Sequence changes in a nanobody against a Polyporales beta-glucuronidase C-terminal domain-containing protein

The target was a beta-glucuronidase C-terminal domain-containing protein from Polyporales.

Target sequence: MAPLLILPNPRTVMASYYGGILVNNFIGSSGSAEIVELTIPDDNVSGYAAFEGNVLKRAVFINMHAWLLSSTGTRPFVHIDLLSTFSSKTASAKRLIINHADDTQNLTFAGQSFETSDARPTGKISQETIDLTKGLDIRSTEAVLLSF

Starting nanobody, numbered sequentially rather than by an antibody scheme: QVQLQESGGGLVQAGGSLRLSCAASGRTYPYNFTGWFRQAPGKEREFVAAINTNGTYIKYVDSVKGRFTISRDNSKNTVYLEMNSLKPEDTAVYYCGAGFLIGNGVNTASYYKYWGQGTQVTVSS

In silico complex, binder last:
């Protein structure tokens, strides 16, 4: 008897779903965002800024260095020097939290879980004020969305 | 796209002064840093100074601190490099570059996307 193959795999879909949530939040809803890539001196870190009518609205930073279940020691991070990169001294930050790159569950965006039966989020929205004069730390396998 | 034009180079005796200009035209919001770099014959392009668009972040290479001043006039979309107490080792082609980058990369030429044609500075002894 062949097992019933049931798709989609909810855990695999959940990982892709969080990527979509991040991108949708970065692009925003105006329909007019212009995206500019930031040059970052780390091949595994990407940064993008979204402008609407010559006004910087959001930036996203993605640390693609892997942190695996098998990884040991202290989790690495990268420091992004944002001193005077933006006109504002502060920004609101929403984080994509991933405990391990090979995880299939227990991801959050802005403190919320989307691993629910209807894909609606649970949990309180968590965001923090970032002092841009001190820069930004991003752990391996995580992403940060800044809003200005 | 951003177009950059340097001017103000020339021949000057050691101890003299020059002011270089980097005029930007075209679409300007895609970059946040303007940097001055210089290249002597047979050498790689090296960092001199950089300034961000609102003038709140300025960096110099150690060899020019106290002698060179970078500044900007946003009404003219122009960045200046005022060079005082010039030495023969300051002889080079000076280039301005513009990039959309973070502070970690300010002194790295490859991170600047747009470049001018350069202006020659020659300091005689």
């Amino acid at each position: 008897m062949a097992p019933l193959l049931i798709l989609p795999n909810p855990r695999t879909v959940m990982a892709s779903y969080y990527g979509g949530i991040l991108v949708n939040n970065f692009i925003g809803s105006s329909g007019s965002a212009e995206i500019v890539e930031l040059t970052i001196p780390d091949d595994n870190v990407s940064g993008y800024a979204a402008f609407e009518g010559n006004v910087l609205k959001r930036a996203v930073f993605i640390n693609m260095h892997a942190w695996l279940l098998s990884s040991t020691g202290t989790r690495p991070f990268v420091h992004i020097d944002l001193l005077s990169t933006f006109s504002s001294k502060t920004a609101s930050a929403k984080r994509l939290i991933i405990n391990h790159a090979d995880d299939t569950q227990n991801l959050t965006f802005a403190g919320q879980s989307f691993e629910t039966s209807d894909a609606r989020p649970t949990g309180k929205i968590s965001q923090e004020t970032i002092d841009l004069t001190k820069g930004l730390d991003i752990r391996s396998t995580e992403a940060v969305l800044l809003s200005f | 796209q951003v177009q950059l034009q340097e001017s103000g180079g020339g021949l000057v005796q050691a101890g003299g002064s020059l002011r270089l200009s980097c005029a930007a035209s075209g679409r300007t919001y895609p970059y946040n840093f303007t940097g001055w770099f210089r290249q002597a014959p047979g050498k790689e392009r090296e960092f001199v100074a950089a300034i961000n668009t609102n003038g709140t972040y300025i960096k110099y290479v150690d060899s020019v601190k106290g002698r060179f001043t970078i500044s900007r006039d946003n009404s003219k979309n122009t960045v200046y490099l005022e060079m005082n107490s010039l030495k023969p080792e300051d002889t080079a082609v000076y280039y301005c570059g513009a990039g959309f980058l973070i502070g970690n990369g300010v002194n790295t030429a490859s991170y600047y996307k747009y470049w001018g044609q350069g202006t020659q500075v020659t300091v005689s002894s």

Every structure and binding effect described here was predicted by computation, not measured.

The first mutant combined Y29->V in CDR1 with F100->I and G103->P in CDR3, and its predicted affinity stayed about level with that of the starting design, the initial template. Y29 had hydrogen-bonded to target E34 and rested against target F51 and N54, whereas valine lay against target D81. F100 had filled a hydrophobic patch of target V36, L38, A49 and F51, with a backbone hydrogen bond to target T39; isoleucine kept only L38 and F51. Proline, which has no amide hydrogen, lost G103's backbone bond to target D81. The nanobody had docked differently, so the tie said little about the original pose, and the template was kept.

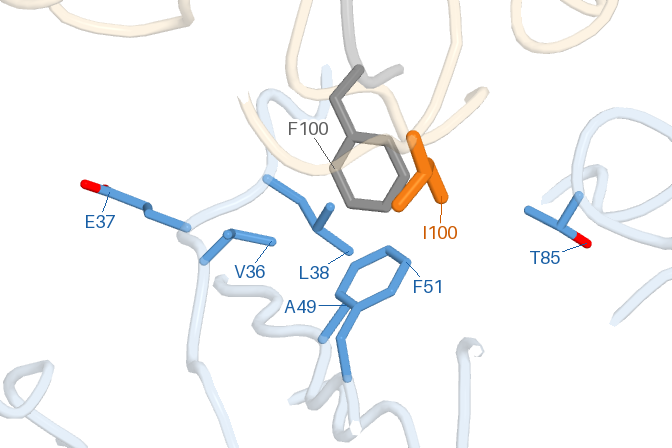
F100->I near target V36, L38, A49 and F51, with the old side chain in gray, the new one in orange and target residues in blue. These views use one predicted model apiece and draw its polar contacts as dashes; the text follows the consensus of the predictions, so the two can differ.

After F33->L in CDR1, the modelled interface was about as stable as before. Neither side chain touched the target consistently, which probably explained the indifference. Neighbouring N32 gained a contact with target T85, but the swap was not adopted.

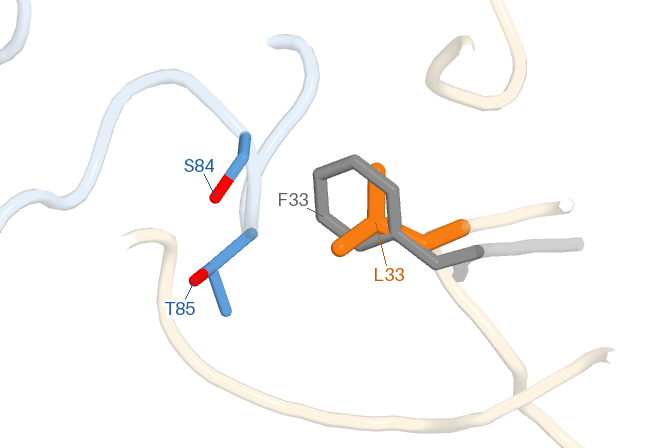
F33->L beside target S84 and T85.

A mutant with Y57->R in CDR2 and F100->Y and L101->A in CDR3 was predicted to bind far more weakly than the template. It could not be docked reliably, leaving no new contacts to read. Y57 had rested on target S84, and L101 had only brushed target L38, T39 and T85. A hydroxyl on F100 might have been costly to bury in the hydrophobic patch, but the three swaps could not be separated.

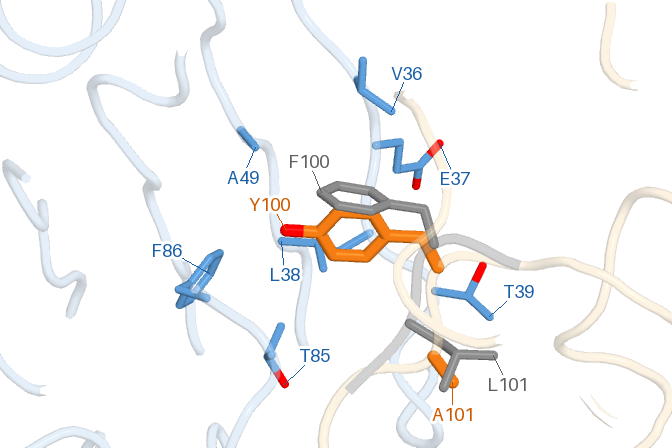
F100->Y and L101->A, laid onto the earlier design's pose, near target V36, L38, T39 and T85.

Carrying R27->N in CDR1, the binder roughly matched the template in predicted binding. The arginine's salt bridge to target E34 disappeared, and asparagine found no lasting partner, while G103 moved its backbone hydrogen bond from target D81 to S84. The salt bridge seemed to be worth little, as is common for ion pairs exposed to water.

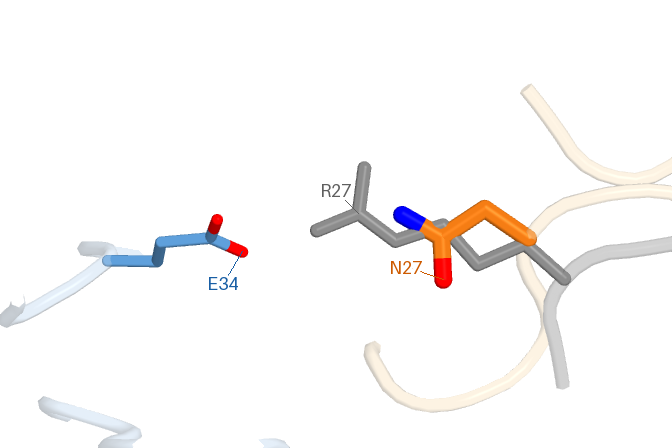
R27->N beside target E34.

The R27->Q mutant's computed affinity also stayed about level. Glutamine reaches further than asparagine, yet it too made no persistent contact in place of the bridge to target E34. Two neutral replacements now suggested that the charge was dispensable, though neither was an advance, and R27 stayed.

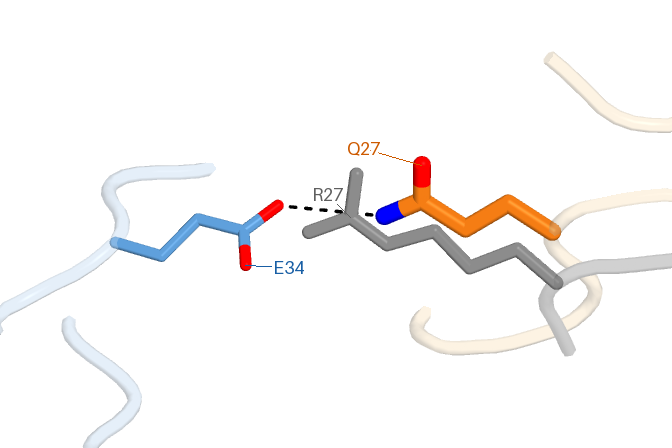
R27->Q beside target E34.

With Y29->F and L101->Y, the interface was predicted to be far less stable, and no dependable pose emerged. Phenylalanine lacked the hydroxyl with which Y29 could hydrogen-bond to target E34, while tyrosine put a bulky ring next to F100, where leucine had hardly met the target. Either could have been responsible, and both were dropped.

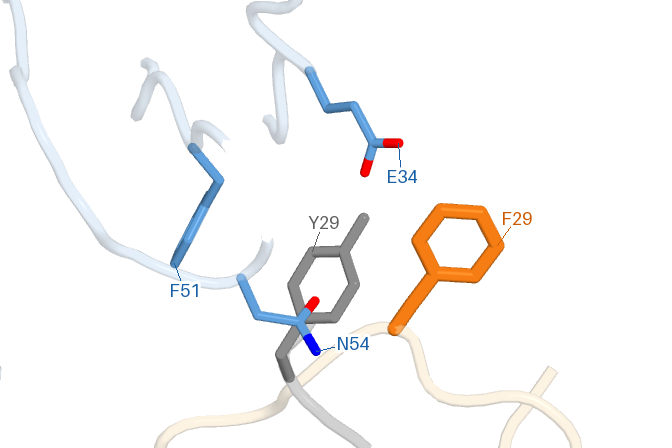
Y29->F, laid onto the earlier design's pose, near target E34, F51 and N54.

Pairing T56->D in CDR2 with N104->R in CDR3 gave a mutant predicted to bind more tightly than the template. T56 had grazed target S84, and aspartate made no regular contact. N104 had lain against target P41 and hydrogen-bonded to the backbone of target D81, whereas arginine only skimmed P41. G103 also lost its bond to D81, but I102 gained a backbone hydrogen bond to target T39. That closer main-chain pairing may have helped, although the swapped side chains' own contacts did not explain the gain. Both swaps went into the new template.

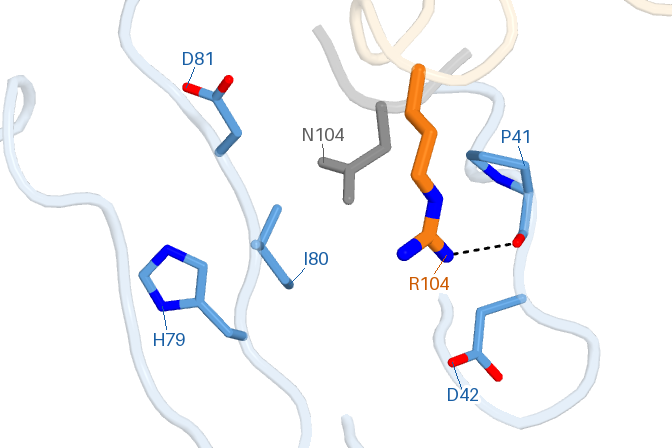
N104->R near target P41, D42 and D81.

With N54->L in the binder's CDR2 and L101->I in CDR3, the mutant underperformed the template in predicted binding. Leucine settled against target S87, where asparagine had only brushed target F86 and S87. At 101, packing against target T39 gave way to glancing contact with T39 and T85. F100 gained target F86, and R104 formed a salt bridge with target D81. Those contacts looked mostly favourable and did not account for the decline; the template was unchanged.

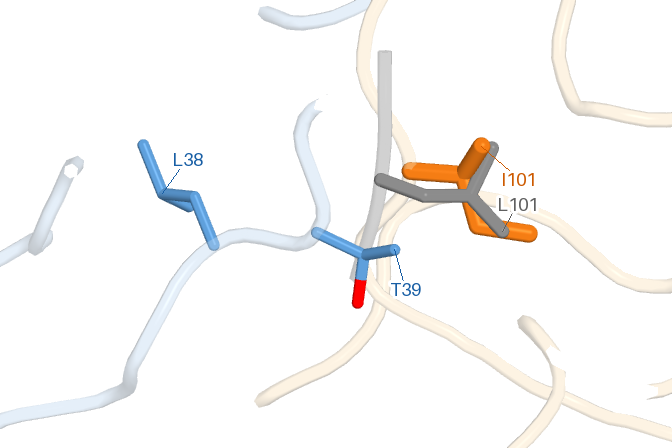
L101->I beside target L38 and T39.

For the mutant with P30->I in CDR1 and F100->S and I102->S in CDR3, predicted affinity fell far below the template's, with no trustworthy pose. P30 had touched target V36, F100 had covered the patch around target L38 and F51, and I102 had nestled among target L38, I40, P41 and T85. Two small polar serines probably left that largely nonpolar surface uncovered, although the swap at 30 could also have contributed.

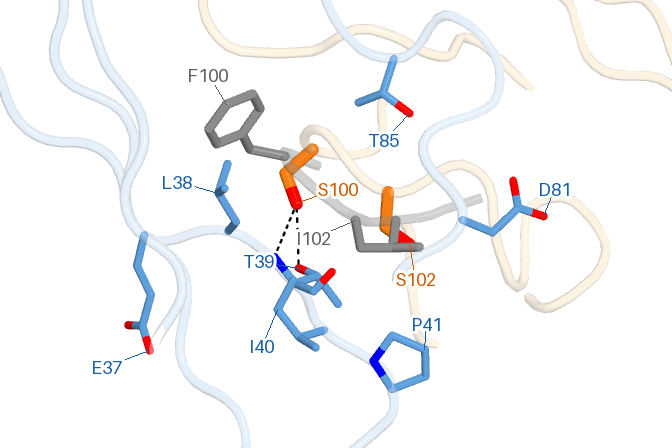
I102->S and F100->S near target L38, T39, I40 and P41.

The interface after F33->Y, N52->G and F100->G was likewise predicted to be much less stable, and the nanobody found no convincing placement. F33 had been marginal to target S84, but N52 in CDR2 had hydrogen-bonded to that residue's backbone. The glycines removed both this side chain and the F100 ring, and probably loosened two loops. No single swap could be blamed.

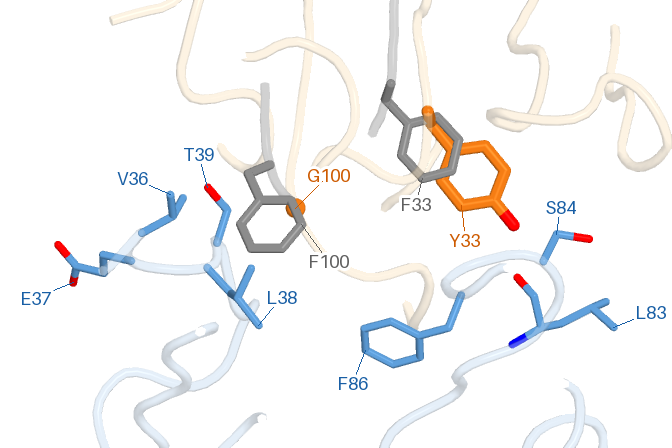
F100->G and F33->Y near target V36, L38 and S84.

A mutant with R104->S and G105->P in CDR3 was expected to bind far more weakly than the template, and it too gave no reliable pose. Both original residues had only skimmed target P41, so lost contacts hardly explained it. Glycine permits backbone angles that proline cannot adopt, and the loop may have been forced out of shape, though the serine was not tested alone.

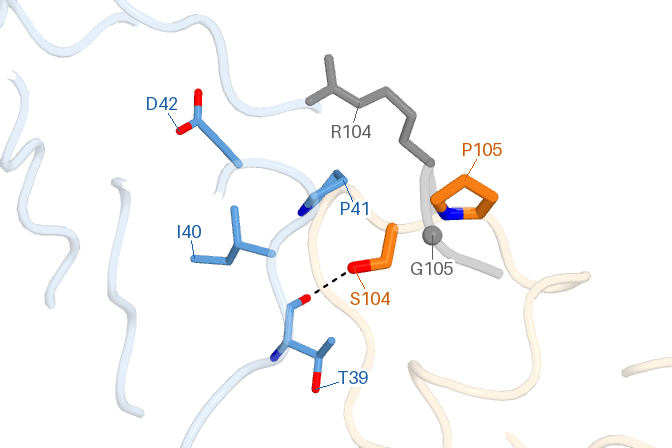
R104->S and G105->P near target I40, P41 and D42.

When N54->L and L101->I returned together with I102->V, the binder outperformed the template in predicted binding. L54 and I101 sat as they had in the earlier double mutant, and the F100 contact with target F86 and the R104 salt bridge to target D81 reappeared. Valine kept isoleucine's contacts with target L38 and I40 and its backbone bond to T39, but exchanged target P41 for F61. G103 regained its backbone bond to target D81, while F100 left target A49. Since the other two swaps had been unfavourable without it, I102->V made the difference in this background, perhaps because one fewer carbon let CDR3 seat more closely. All three were carried into the new template.

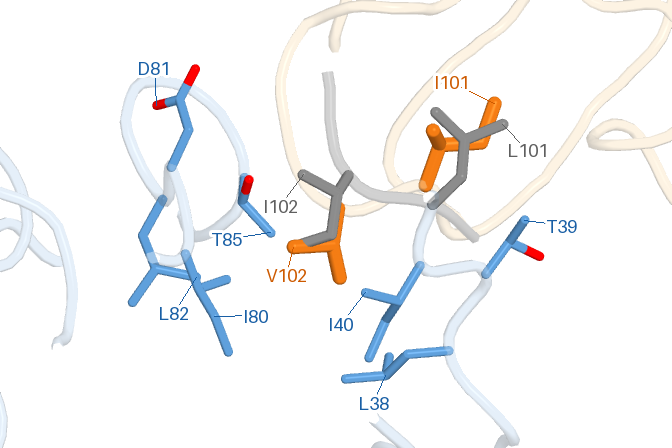
I102->V and L101->I near target L38, T39, I40 and D81.

The computed affinity of the mutant with Y29->M and Y57->R sank far below the template's. Methionine lay against target E34, where tyrosine had only grazed target V36 in this comparison, and arginine moved position 57 from target S84 to L83. D56 gained a hydrogen bond to target S84, and F100 reached target T85. These contacts offered no clear reason for so large a loss. Arginine at 57 had now appeared in two poor mutants, but never by itself.

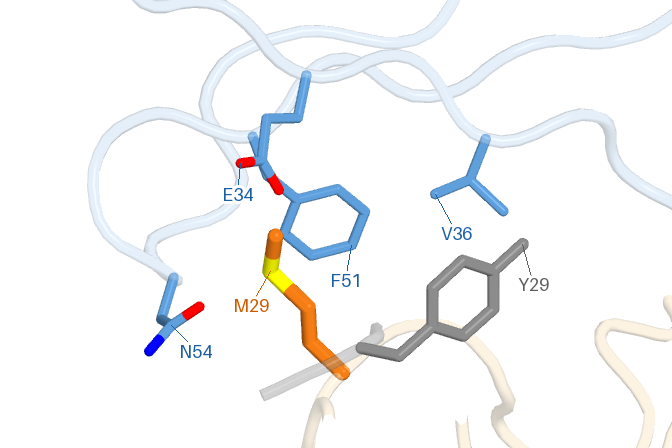
Y29->M near target E34, V36, F51 and N54.

With P30->A alone, the modelled interface became more stable. Proline had touched target V36 and F51, and alanine retained only V36; V102 also drew away from target T85. However, R27 gained a hydrogen bond to the backbone of target I35. Releasing the proline's constraint may have let CDR1 lie more comfortably along that target strand. This mutant became the template.

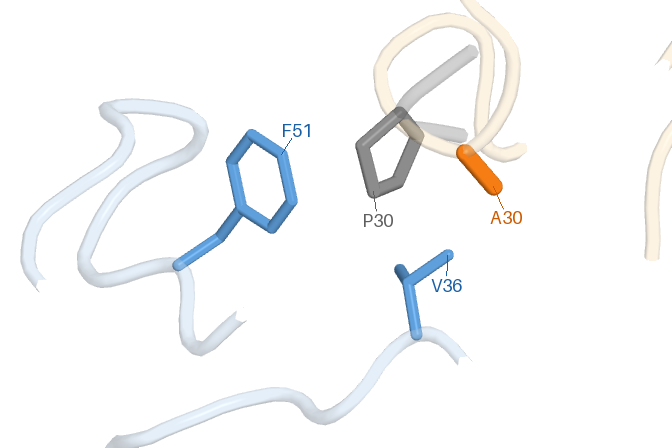
P30->A beside target V36 and F51.

The V102->H mutant was predicted to bind far more weakly than the template. Histidine kept target I40, reached P41 and I80, and hydrogen-bonded to the backbone of target D81, but gave up target L38, F61 and the backbone bond to T39. In CDR1, R27 lost its bond to target I35, and Y29 traded packing on target E34 and V36 for a hydrogen bond to E34; F100 regained target A49. The larger, polar ring apparently could not occupy valine's hydrophobic niche and disturbed the wider interface. Valine stayed.

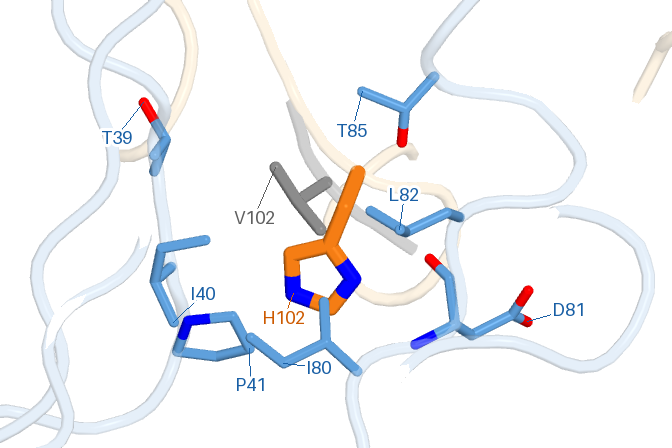
V102->H near target T39, I40, P41, I80 and D81.

Carrying Y57->L, the binder about equalled the template in predicted binding. Leucine rested on target S84 just as tyrosine had, suggesting that this contact needed neither the ring nor its hydroxyl. The template retained Y57.

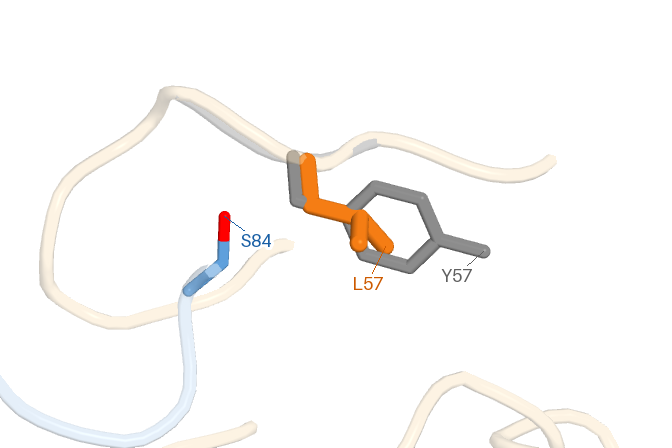
Y57->L beside target S84.

The best design overall was the P30->A mutant, which also carried N54->L, T56->D, L101->I, I102->V and N104->R. It had a confidently modelled interface and was predicted to bind far better than the starting nanobody.

Final sequence: QVQLQESGGGLVQAGGSLRLSCAASGRTYAYNFTGWFRQAPGKEREFVAAINTLGDYIKYVDSVKGRFTISRDNSKNTVYLEMNSLKPEDTAVYYCGAGFIVGRGVNTASYYKYWGQGTQVTVSS

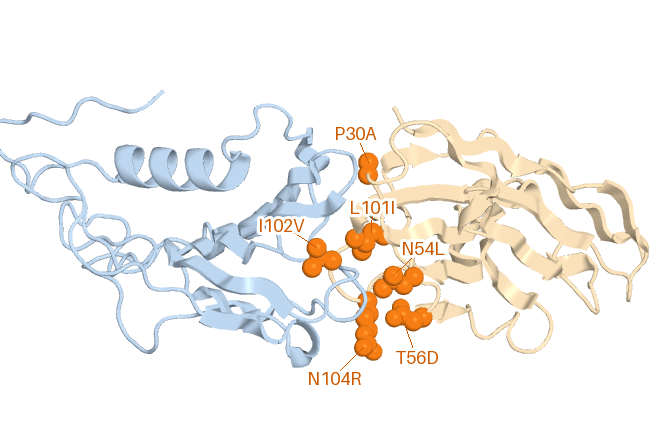
The final complex, with the target in pale blue, the binder in pale orange and the side chains that differ from the start as orange spheres.

For this target, the predictions favoured an interface built on CDR3, with the backbones of binder residues 100 and 102 paired to target T39 and that of G103 to target D81. Position 100 seemed to want phenylalanine, covering target V36, L38, F51 and F86: every mutant that replaced it lost or changed the pose, though each had other swaps too. Position 102 was best served by a compact hydrophobe against target L38, I40 and F61. R104 paired with target D81 and Y111 lay over target T39 and P41, but neither contribution was isolated.

In CDR1, the models favoured alanine over proline at 30, beside Y29 spread across target E34, V36, F51 and N54. In CDR2, L54 rested on target S87, and either tyrosine or leucine served at 57 against target S84. Binder positions 27 and 33 tolerated the single swaps tried. The clearest thing to avoid was a bulky polar side chain at 102. On the weaker evidence of combined swaps, the predictions also argued against small or polar residues at 100, serine at 102, proline at 105 and arginine at 57.